# Which substitutions suit a nanobody against a DUF5615 domain protein?

The target is a bacterial DUF5615 domain-containing protein, and the chain shown may be only one domain of it. The binder is a nanobody of 114 residues, numbered here sequentially along the chain, not by an antibody scheme.

Target sequence: MKVYLDDDMDSNVLIGLLEKAGHKVVSPRAAGTRGQTDENHLRYAAEQGFVLLTANAVDFIELHQQWMSRRETHHGILIVYRENNPVQDMTLQEIAQAITRVERSGLGLENSYQNLNFWRGGGQA

Starting nanobody: QVQLQESGGGLVQAGGSLRLSCAASGSSISGDQVGWYRQAPGKQREFVAISFLSRTYYAGSVKGRFTISRDNAKNTVYLQMNSLEPEDTAVYYCNVLTPIGNYWGQGTQVTVSA

This is the structural model for those sequences.
Amino acid sequence: MKVYLDDDMDSNVLIGLLEKAGHKVVSPRAAGTRGQTDENHLRYAAEQGFVLLTANAVDFIELHQQWMSRRETHHGILIVYRENNPVQDMTLQEIAQAITRVERSGLGLENSYQNLNFWRGGGQA
Amino acid sequence: QVQLQESGGGLVQAGGSLRLSCAASGSSISGDQVGWYRQAPGKQREFVAISFLSRTYYAGSVKGRFTISRDNAKNTVYLQMNSLEPEDTAVYYCNVLTPIGNYWGQGTQVTVSA
């Protein structure tokens, strides 16, 4: 999967885990988009053919709705939901595994947002 | 399959309150992402509120005025709407997102008069 990281997901450990799993990964540091707006991150991902990974659910759901209303398109948004509790939250390895499971499932991501937590530990099946 | 039926819409004066209900059937919604969206005439559907795990999320325009809740034992999702404004006038849709599907109700009309 081609994955663009939002600033809040920009981690060298996560990048390494995703690349080891066979994904193509771009960070805001590598793209020169670090510190830009959420819309600029989504636009970069859309223009470059990437799925966007974020932990900022509200902002990206609102952006998605705005984009659909303006007939703009993107390749998908994967949202990591956090409880702000390290015991309860997905680890970086679980996030990378969940992304691989989404890819292997054949789920269409175009112009949609998905709850990545559903894919923790093999999904909901 | 999840089937969703909204209720509780109606006509209310500005400053008033309404409580929307969404009864789910076919499968338990426990552990799923549940939410409310709305569509005003001539506009695209917009996000209102989401509940997932122990957290709730709100659009900026309704934060502090609306409260999403759920009762998993009754398989039902609620939206408490307070301090209603004419711009809240819309069809309100219940939503359940699962790993295998994105399910929508048929909507309930909310009309807020000045």
């Amino acid at each position: 999967m081609k994955v663009y990281l939002d600033d809040d997901m920009d981690s060298n450990v996560l990048i390494g885990l995703l690349e080891k799993a066979g994904h193509k990964v771009v960070s805001p540091r590598a793209a020169g988009t670090r510190g830009q707006t959420d819309e600029n991150h989504l636009r970069y991902a859309a223009e470059q053919g990437f799925v966007l990974l974020t932990a900022n659910a509200v902002d990206f759901i609102e952006l998605h709705q705005q984009w659909m209303s303006r007939r703009e398109t993107h390749h998908g948004i994967l949202i990591v939901y956090r409880e702000n509790n390290p015991v309860q939250d997905m680890t970086l390895q679980e996030i990378a595994q969940a992304i691989t499971r989404v890819e292997r499932s054949g789920l269409g991501l175009e112009n949609s947002y998905q709850n990545l937590n559903f894919w923790r530990g093999g999904g909901q099946a | 399959q999840v089937q969703l039926q909204e209720s509780g819409g109606g006509l209310v004066q500005a400053g008033g309150s309404l409580r929307l209900s969404c009864a789910a059937s076919g499968s338990s919604i426990s552990g799923d992402q549940v939410g409310w969206y709305r569509q005003a005439p001539g506009k695209q559907r917009e996000f209102v509120a989401i509940s997932f795990l122990s957290r709730t999320y709100y659009a900026g325009s309704v934060k502090g005025r609306f409260t999403i809740s759920r009762d998993n034992a009754k398989n039902t999702v609620y939206l408490q709407m307070n301090s209603l404004e004419p711009e809240d006038t819309a069809v309100y849709y219940c939503n359940v997102l699962t790993p295998i599907g994105n399910y929508w109700g048929q909507g309930t009309q909310v009309t807020v008069s000045a």

In the starting pose, the binder covers a patch built from helices, strands and loops of the target. F52 in CDR2 sits at its heart, against the target's Y81, N115, N117 and F118. Next to it, binder Y57 lies on A57, V58 and Y81, while L53, S54 and R55 meet the loop at R82 and E83. From CDR1, Q33 hydrogen-bonds to Y81 and N115. From CDR3, L97 and P99 reach F118, and P99 also meets Q124. The framework helps too: Y37 hydrogen-bonds to Y113, and F47 rests on I61 and E62.

All of this is computed: a structure prediction model supplies the poses, and each mutant is judged by how the model rates its interface, not by a measurement. Whether any of these designs really binds is unknown.

Each mutant below is built on the current lead and compared with it. The starting design is the first lead.

## Y to F at position 58, with I to Y at position 100

Y58, in CDR2, only grazes the target's V58. I100, in CDR3, has no lasting contact with the target. The double mutant outperforms the starting design in silico and becomes the current lead. Yet F58 still just grazes V58, and Y100 finds no steady partner either. The contacts don't explain the gain, and the two substitutions can't be credited separately.

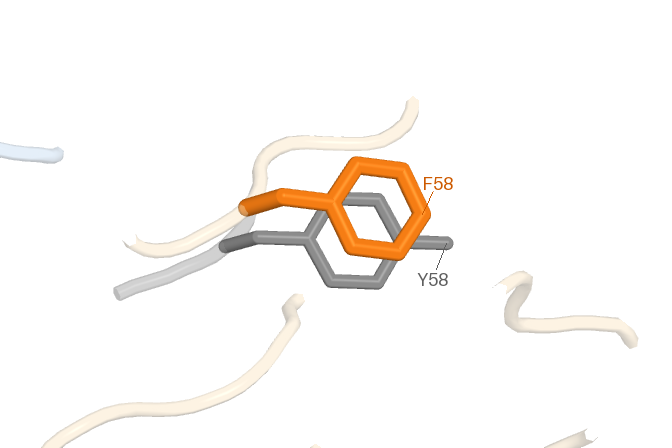
Close-up of Y to F at position 58, with the old side chain gray and the new one orange; no target residue, which would be blue, is close enough to be drawn. Throughout, dashed lines are the polar contacts of just the one model drawn; the text counts only contacts that most of the models share.

## D to L at position 32

D32 is in CDR1, at the edge of the target's F118, which it meets only lightly. By the model, the leucine mutant is more likely to bind, and it takes over as the current lead. L32 itself still touches F118 only lightly, but CDR3 gains contacts: the backbone of T98 hydrogen-bonds to Q114, and P99 now rests on W119. A likely reason is that nonpolar leucine is a better neighbor for an aromatic ring than charged aspartate.

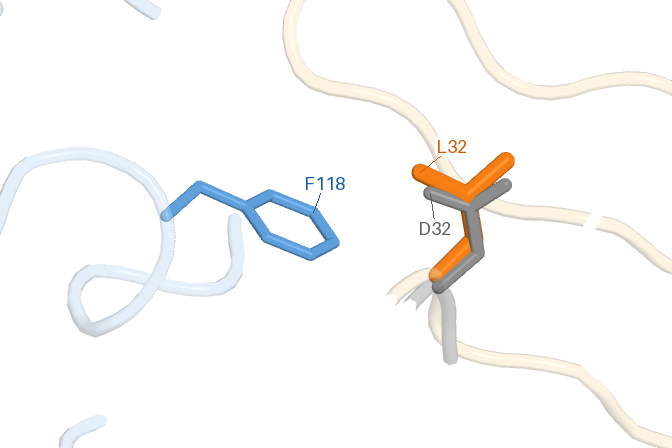
Close-up of D to L at position 32, with the target's F118.

## Q to E at position 33

Q33, also in CDR1, hydrogen-bonds to the target's Y81 and N115 and lies against Y81. The predicted effect of glutamate here is positive, so this mutant is the new current lead. E33 keeps all of those contacts and adds a hydrogen bond to Y113, though the T98 backbone bond to Q114 disappears. Presumably the negative charge strengthens hydrogen bonding in this polar pocket of the interface.

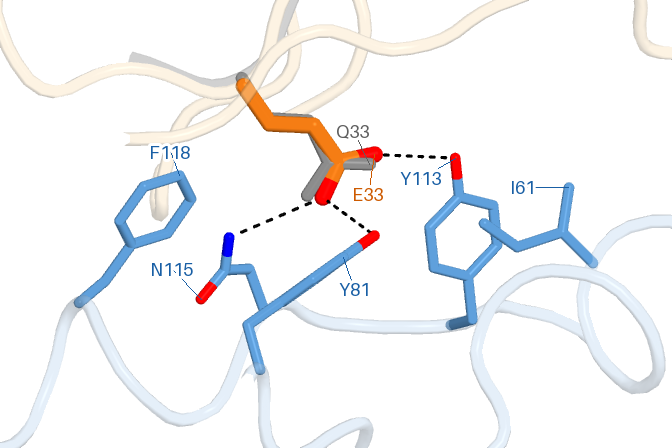
Close-up of Q to E at position 33, with the target's I61, Y81, Y113, N115 and F118.

## L to G at position 53, with Y to H at position 57

Both residues are in CDR2. L53 covers part of the target's E83, and Y57 lies on V58 and Y81. This double mutant underperforms in silico by a wide margin, and the lead stays as it was. The model can't place it reliably, so there are no new contacts to read. Glycine has no side chain to cover E83, which may contribute, but the pair doesn't show which substitution does the damage.

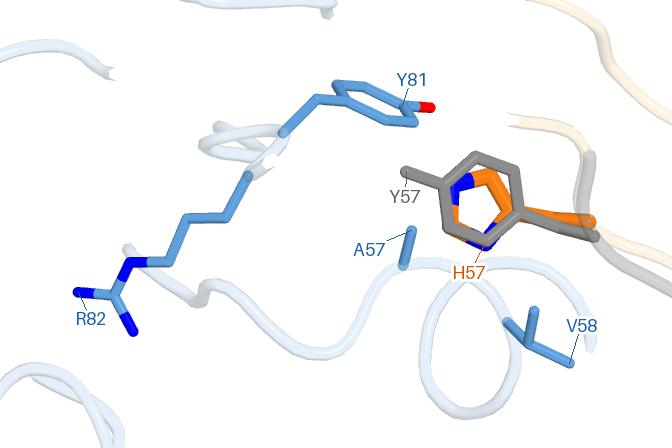
Close-up of Y to H at position 57, with the target's A57, V58, Y81 and R82.

## R to P at position 55, with T to I at position 98

In the current lead, R55 of CDR2 lies along the target's E83, while T98 of CDR3 lightly meets Q114 and F118. The predicted effect of changing both is strongly negative, and the lead is kept. Again the model offers no trustworthy placement. Proline can't supply arginine's positive charge beside the negative E83, a plausible part of the loss, though the share due to T98 remains unknown.

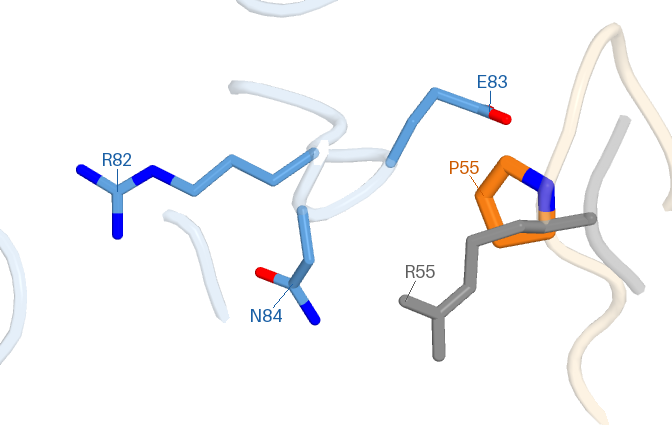
Close-up of R to P at position 55, laid onto the earlier design's pose, with the target's R82, E83 and N84.

## F to Y at position 52, with Y to E at position 57

F52 is the central CDR2 aromatic, in contact with the target's Y81, N115, N117 and F118. Its neighbor Y57 rests on V58 and Y81. By the model, this mutant is far less likely to bind than the current lead, which stands. Y52 holds on to all four of its partners, and L97 even picks up Q114. E57, however, keeps V58 and loses Y81. A charged side chain probably suits nonpolar V58 poorly, but two substitutions changed at once.

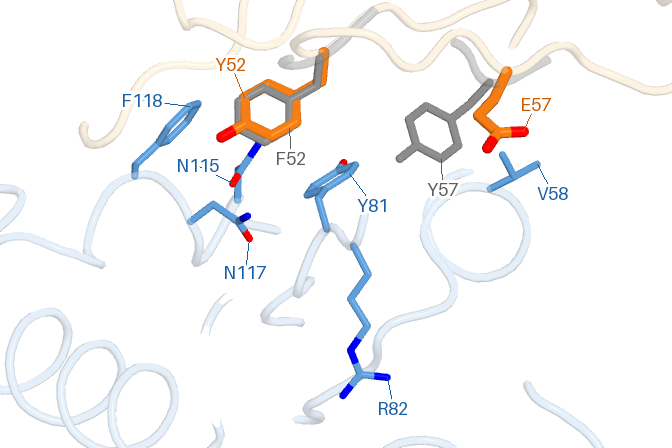
Close-up of F to Y at position 52 and Y to E at position 57, with the target's V58, Y81, R82, N115, N117 and F118.

## L to R at position 53

L53 sits over the target's E83 at the loop side of the interface. Here the model sees practically no difference: the arginine mutant rates about level with the current lead and doesn't replace it. R53 still covers E83 and adds a hydrogen bond to the backbone of Q88, while binder I50 gains contact with I61. But R53 also comes close to the target's R120. Repulsion between these like charges may cancel what the new contacts offer.

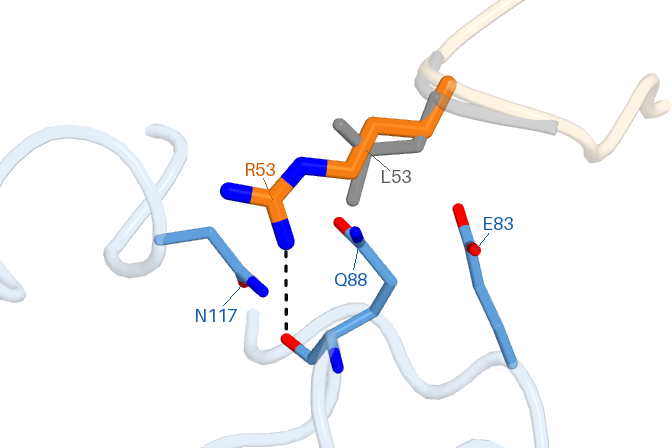
Close-up of L to R at position 53, with the target's E83, Q88 and N117.

## L to F at position 97

L97, in CDR3, is in contact with the target's Y113 and F118. With phenylalanine in its place, the mutant falls far behind the current lead in silico, so the lead is unchanged. F97 keeps F118 and gains Q114 and N115, but gives up Y113. Around it, new hydrogen bonds form from Q44 to the backbone of S69, and from the backbones of F47 and S54 to Q65 and E83. Meanwhile E33 loses its bond to Y113 and its contact with Y81, and Y37 loses Q65. The larger ring may be crowding its neighbors out of a good arrangement.

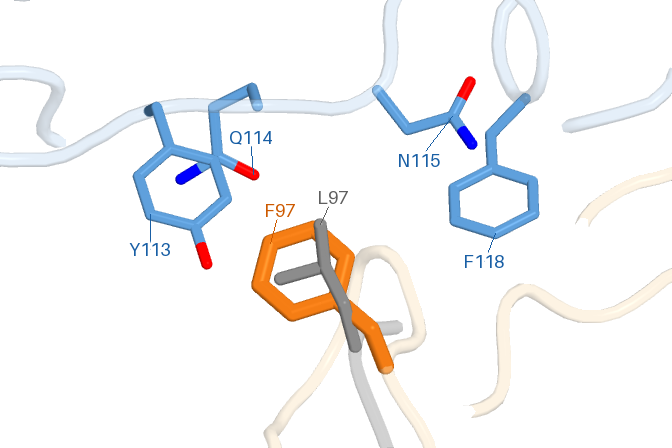
Close-up of L to F at position 97, with the target's Y113, Q114, N115 and F118.

## E to Y at position 33, with Y to L at position 57

E33 hydrogen-bonds to the target's Y81, Y113 and N115 and lies against Y81, which Y57 also touches along with V58. The predicted effect of this pair is strongly negative, and the current lead remains. No dependable pose comes out. A bulky aromatic ring is a poor stand-in for a compact, charged hydrogen-bonding group, which may explain some of the loss. The pair alone can't say how much belongs to position 57.

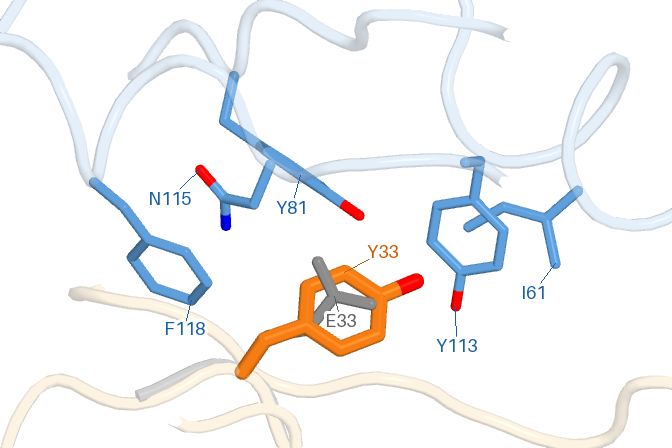
Close-up of E to Y at position 33, laid onto the earlier design's pose, with the target's I61, Y81, Y113, N115 and F118.

## R to L at position 55

R55 lies along the target's E83. The leucine mutant is less likely to bind, by the model, and the lead carries on unchanged. Curiously, L55 touches more of the target than R55 did: Y81, R82 and E83. I50 also reaches I61, and the S54 backbone hydrogen-bonds to E83, while F47 lets go of V58. The probable cost is charge, since leucine has nothing positive to set against E83.

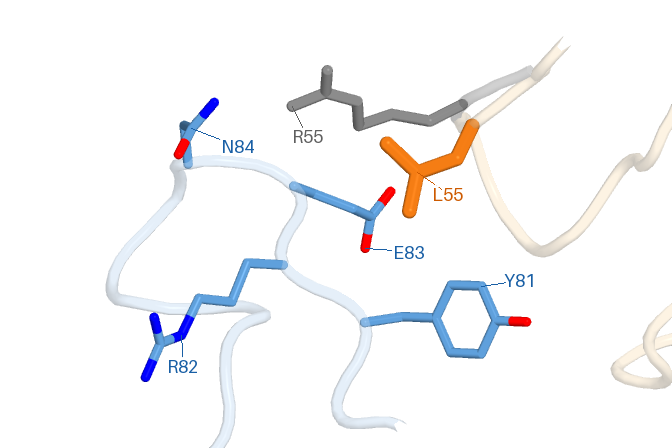
Close-up of R to L at position 55, with the target's Y81, R82, E83 and N84.

## T to Q at position 98

T98, in CDR3, makes light contact with the target's Q114 and F118. Glutamine in its place underperforms in silico, so the current lead holds. Q98 still brushes F118 but no longer meets Q114. That is a small change, and the contacts only partly account for the result. Perhaps a longer polar side chain simply gains little beside an aromatic ring.

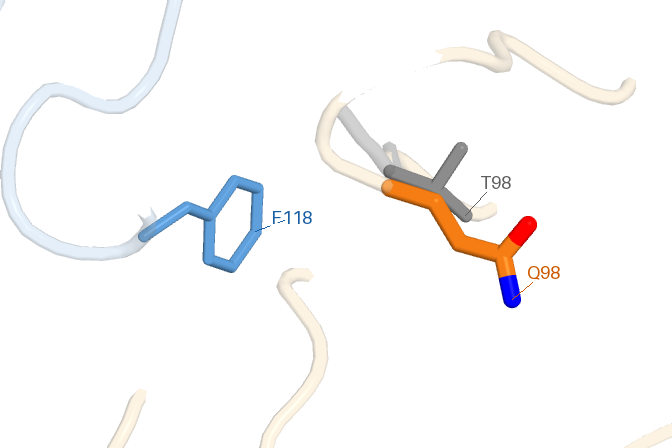
Close-up of T to Q at position 98, with the target's F118.

## E to Y at position 33, on its own

This substitution now appears without a partner. E33 still has its hydrogen bonds to the target's Y81, Y113 and N115. The mutant is far less likely to bind, by the model, and the lead is retained. As in the earlier pair, the model finds no placement it trusts. Tyrosine at 33 is therefore enough by itself for a large predicted loss, in line with the idea that a bulky ring can't replace glutamate here. What leucine at 57 did in that pair stays open.

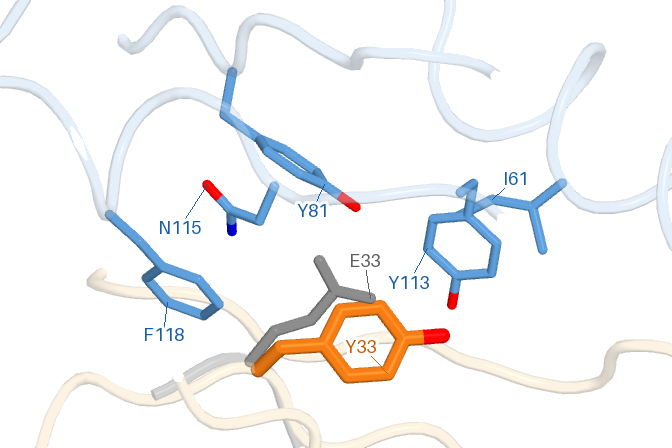
Close-up of E to Y at position 33, laid onto the earlier design's pose, with the target's I61, Y81, Y113, N115 and F118.

## Y to E at position 57, on its own

Y57 rests on the target's V58 and Y81. Glutamate alone has a strongly negative predicted effect, and the current lead doesn't change. E57 touches V58 but not Y81; E33 loses its bond to Y113, and L53 comes away from E83. So this substitution is harmful without any change at 52, most likely because a charge replaces an aromatic surface beside nonpolar V58.

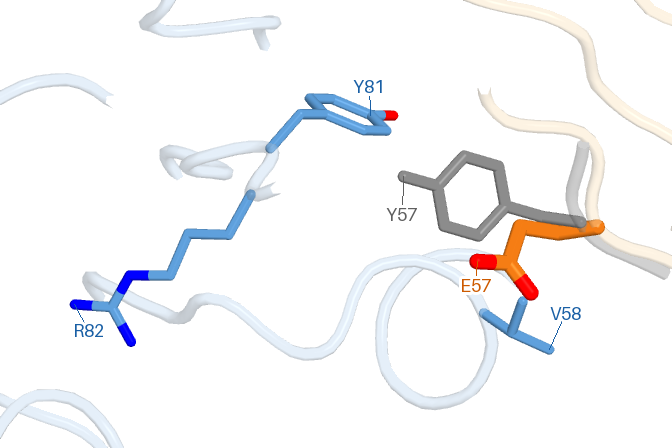
Close-up of Y to E at position 57, with the target's V58, Y81 and R82.

## F to I at position 58

F58, at the rim of CDR2, only skims the target's V58. The isoleucine mutant underperforms the current lead in silico and isn't carried forward. I58 skims V58 just as F58 did. Nearby, Y57 gains A57 and the G60 backbone hydrogen-bonds to E62, while L32 loses F118. These mixed changes don't clearly explain the drop, though losing the aromatic ring may matter.

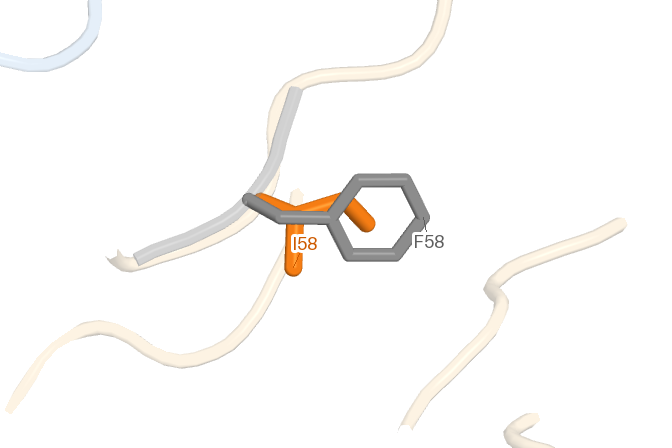
Close-up of F to I at position 58; no target residue is close enough to be drawn.

## R to N at position 55

R55 again starts out lying along the target's E83. With asparagine, the predicted effect is negative, and the lead stays in place. N55 keeps touching E83 and hydrogen-bonds to the backbone of R82, but L32 loses its contact with F118. Asparagine is polar yet uncharged, so the missing positive charge beside E83 is again the likeliest reason.

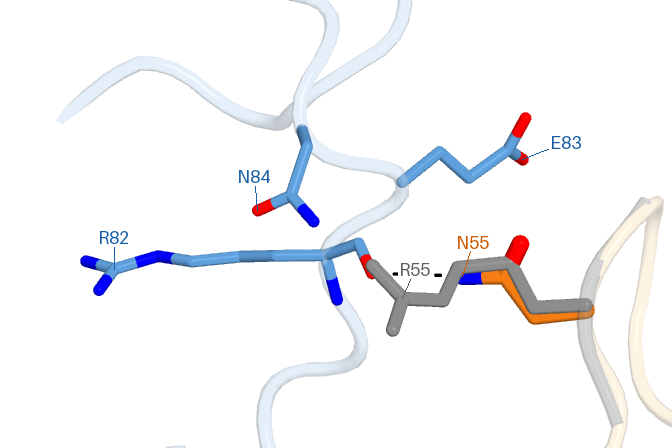
Close-up of R to N at position 55, with the target's R82, E83 and N84.

## L to F at position 97, with Y to R at position 100

L97 contacts the target's Y113 and F118. Y100, in the current lead, now rests on Q124. The double mutant is much less likely to bind, by the model, and the lead survives. F97 shifts to Q114, N115 and F118, and R100 has no steady contact. E33 again loses Y81 and its bond to Y113, as it does with F97 alone. That substitution was already very costly by itself, so the larger ring is a likely culprit and the effect of R100 can't be judged.

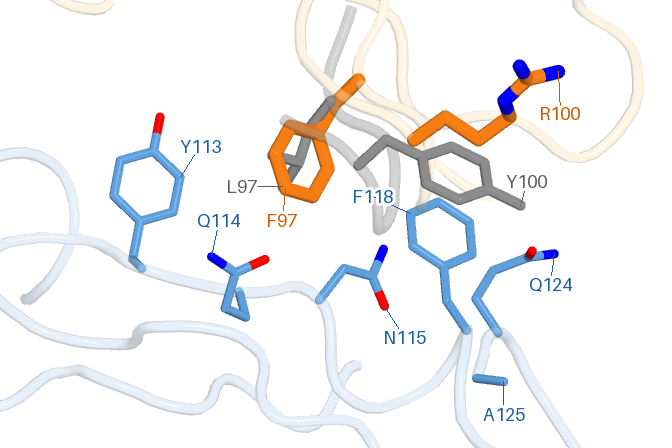
Close-up of L to F at position 97 and Y to R at position 100, with the target's Y113, Q114, N115, F118, Q124 and A125.

## F to T at position 52, with Y to T at position 100

F52 covers the target's Y81, N115, N117 and F118, and Y100 lies on Q124. Replacing both with threonine drops the mutant far below the current lead in silico, and the lead is kept. The model reaches no convincing pose. Threonine is too small to replace an aromatic ring at the center of the interface, a reasonable explanation, although the two positions aren't separated.

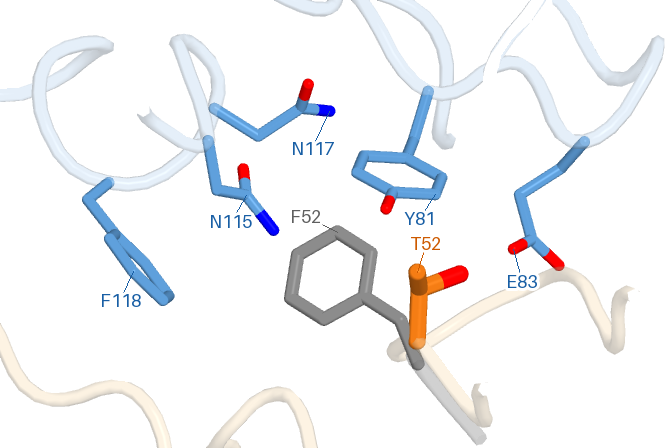
Close-up of F to T at position 52, laid onto the earlier design's pose, with the target's Y81, E83, N115, N117 and F118.

## I to L at position 50

I50, at the start of CDR2, lightly touches the target's I61, Y81 and Y113. The predicted effect of leucine is positive, and this mutant becomes the current lead. L50 now settles firmly against Y81. The two side chains are equally nonpolar and similar in size, so the difference probably lies in how leucine's shape meets the tyrosine ring.

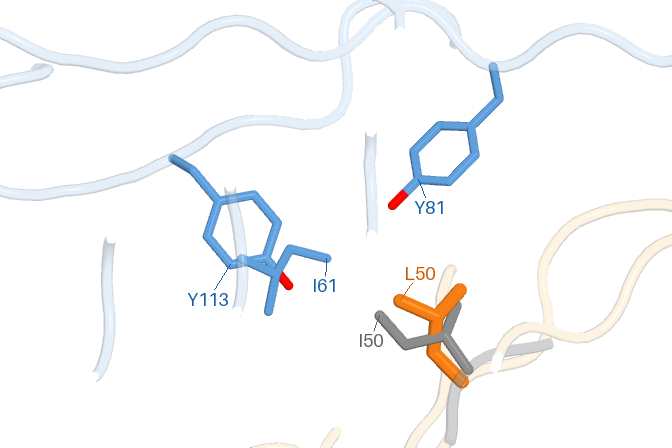
Close-up of I to L at position 50, with the target's I61, Y81 and Y113.

## E to A at position 33

E33 still hydrogen-bonds to the target's Y81, Y113 and N115. The alanine mutant underperforms by a wide margin in silico, leaving the lead as it was. The model can't settle on a pose. Alanine's small, nonpolar side chain can't form any of those hydrogen bonds, which is probably why.

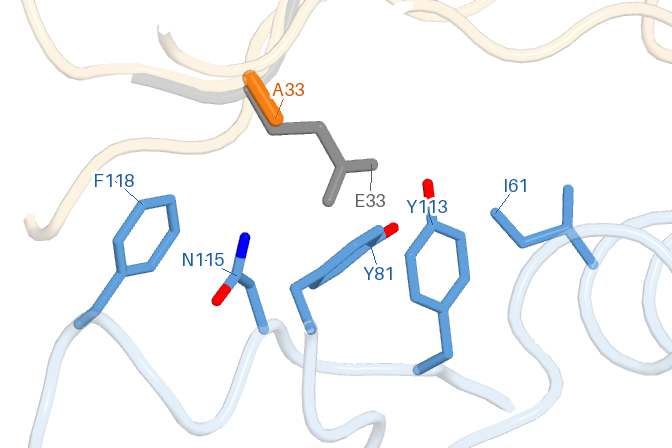
Close-up of E to A at position 33, laid onto the earlier design's pose, with the target's I61, Y81, Y113, N115 and F118.

## The overall best design

The best design is the lead that carries L50, together with L32, E33, F58 and Y100. It is predicted to be far better than the starting nanobody, and the model is confident in its interface.

Final nanobody: QVQLQESGGGLVQAGGSLRLSCAASGSSISGLEVGWYRQAPGKQREFVALSFLSRTYFAGSVKGRFTISRDNAKNTVYLQMNSLEPEDTAVYYCNVLTPYGNYWGQGTQVTVSA

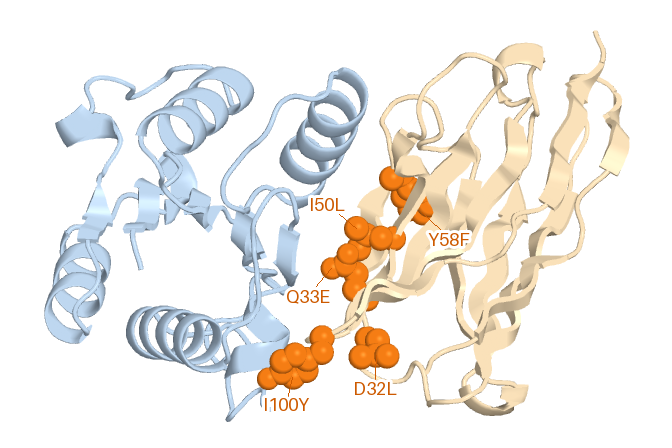
The whole final complex, with the target pale blue, the binder pale orange, and the side chains that differ from the start shown as orange spheres.

## What this target wants from a binder

The predictions favor a compact hydrogen-bonding side chain at position 33, facing the target's Y81, Y113 and N115. Glutamate rates above glutamine, while tyrosine and alanine each cost a great deal.

Around that polar spot, they favor nonpolar and aromatic cover. Leucine suits position 32 near F118, position 50 against Y81, and position 97 against Y113 and F118, where the larger phenylalanine does badly. Tyrosine at 57 should stay over V58 and Y81: glutamate is very harmful alone, and histidine and leucine appear only in failing pairs. Phenylalanine at 52 makes the broadest contact, but its replacements were only tried alongside other changes, so the case for it is suggestive.

At the target's E83, the predictions favor a positive charge at position 55, since leucine and asparagine both lose ground. Position 53 tolerates leucine or arginine about equally, though arginine comes near the target's R120.

Some lessons are weaker. Phenylalanine at 58 rates above isoleucine, and threonine at 98 above glutamine, without a clear reason in the contacts. Tyrosine at 100 arrived with another substitution, and its replacements were also tested only in pairs. The framework residues Y37, Q44 and F47 touch the target in the final pose but were never varied, so keeping them is prudent, not proven.

Above all, the predictions advise against putting a negative charge over V58, a bulky ring at 33 or 97, or an uncharged side chain at 55.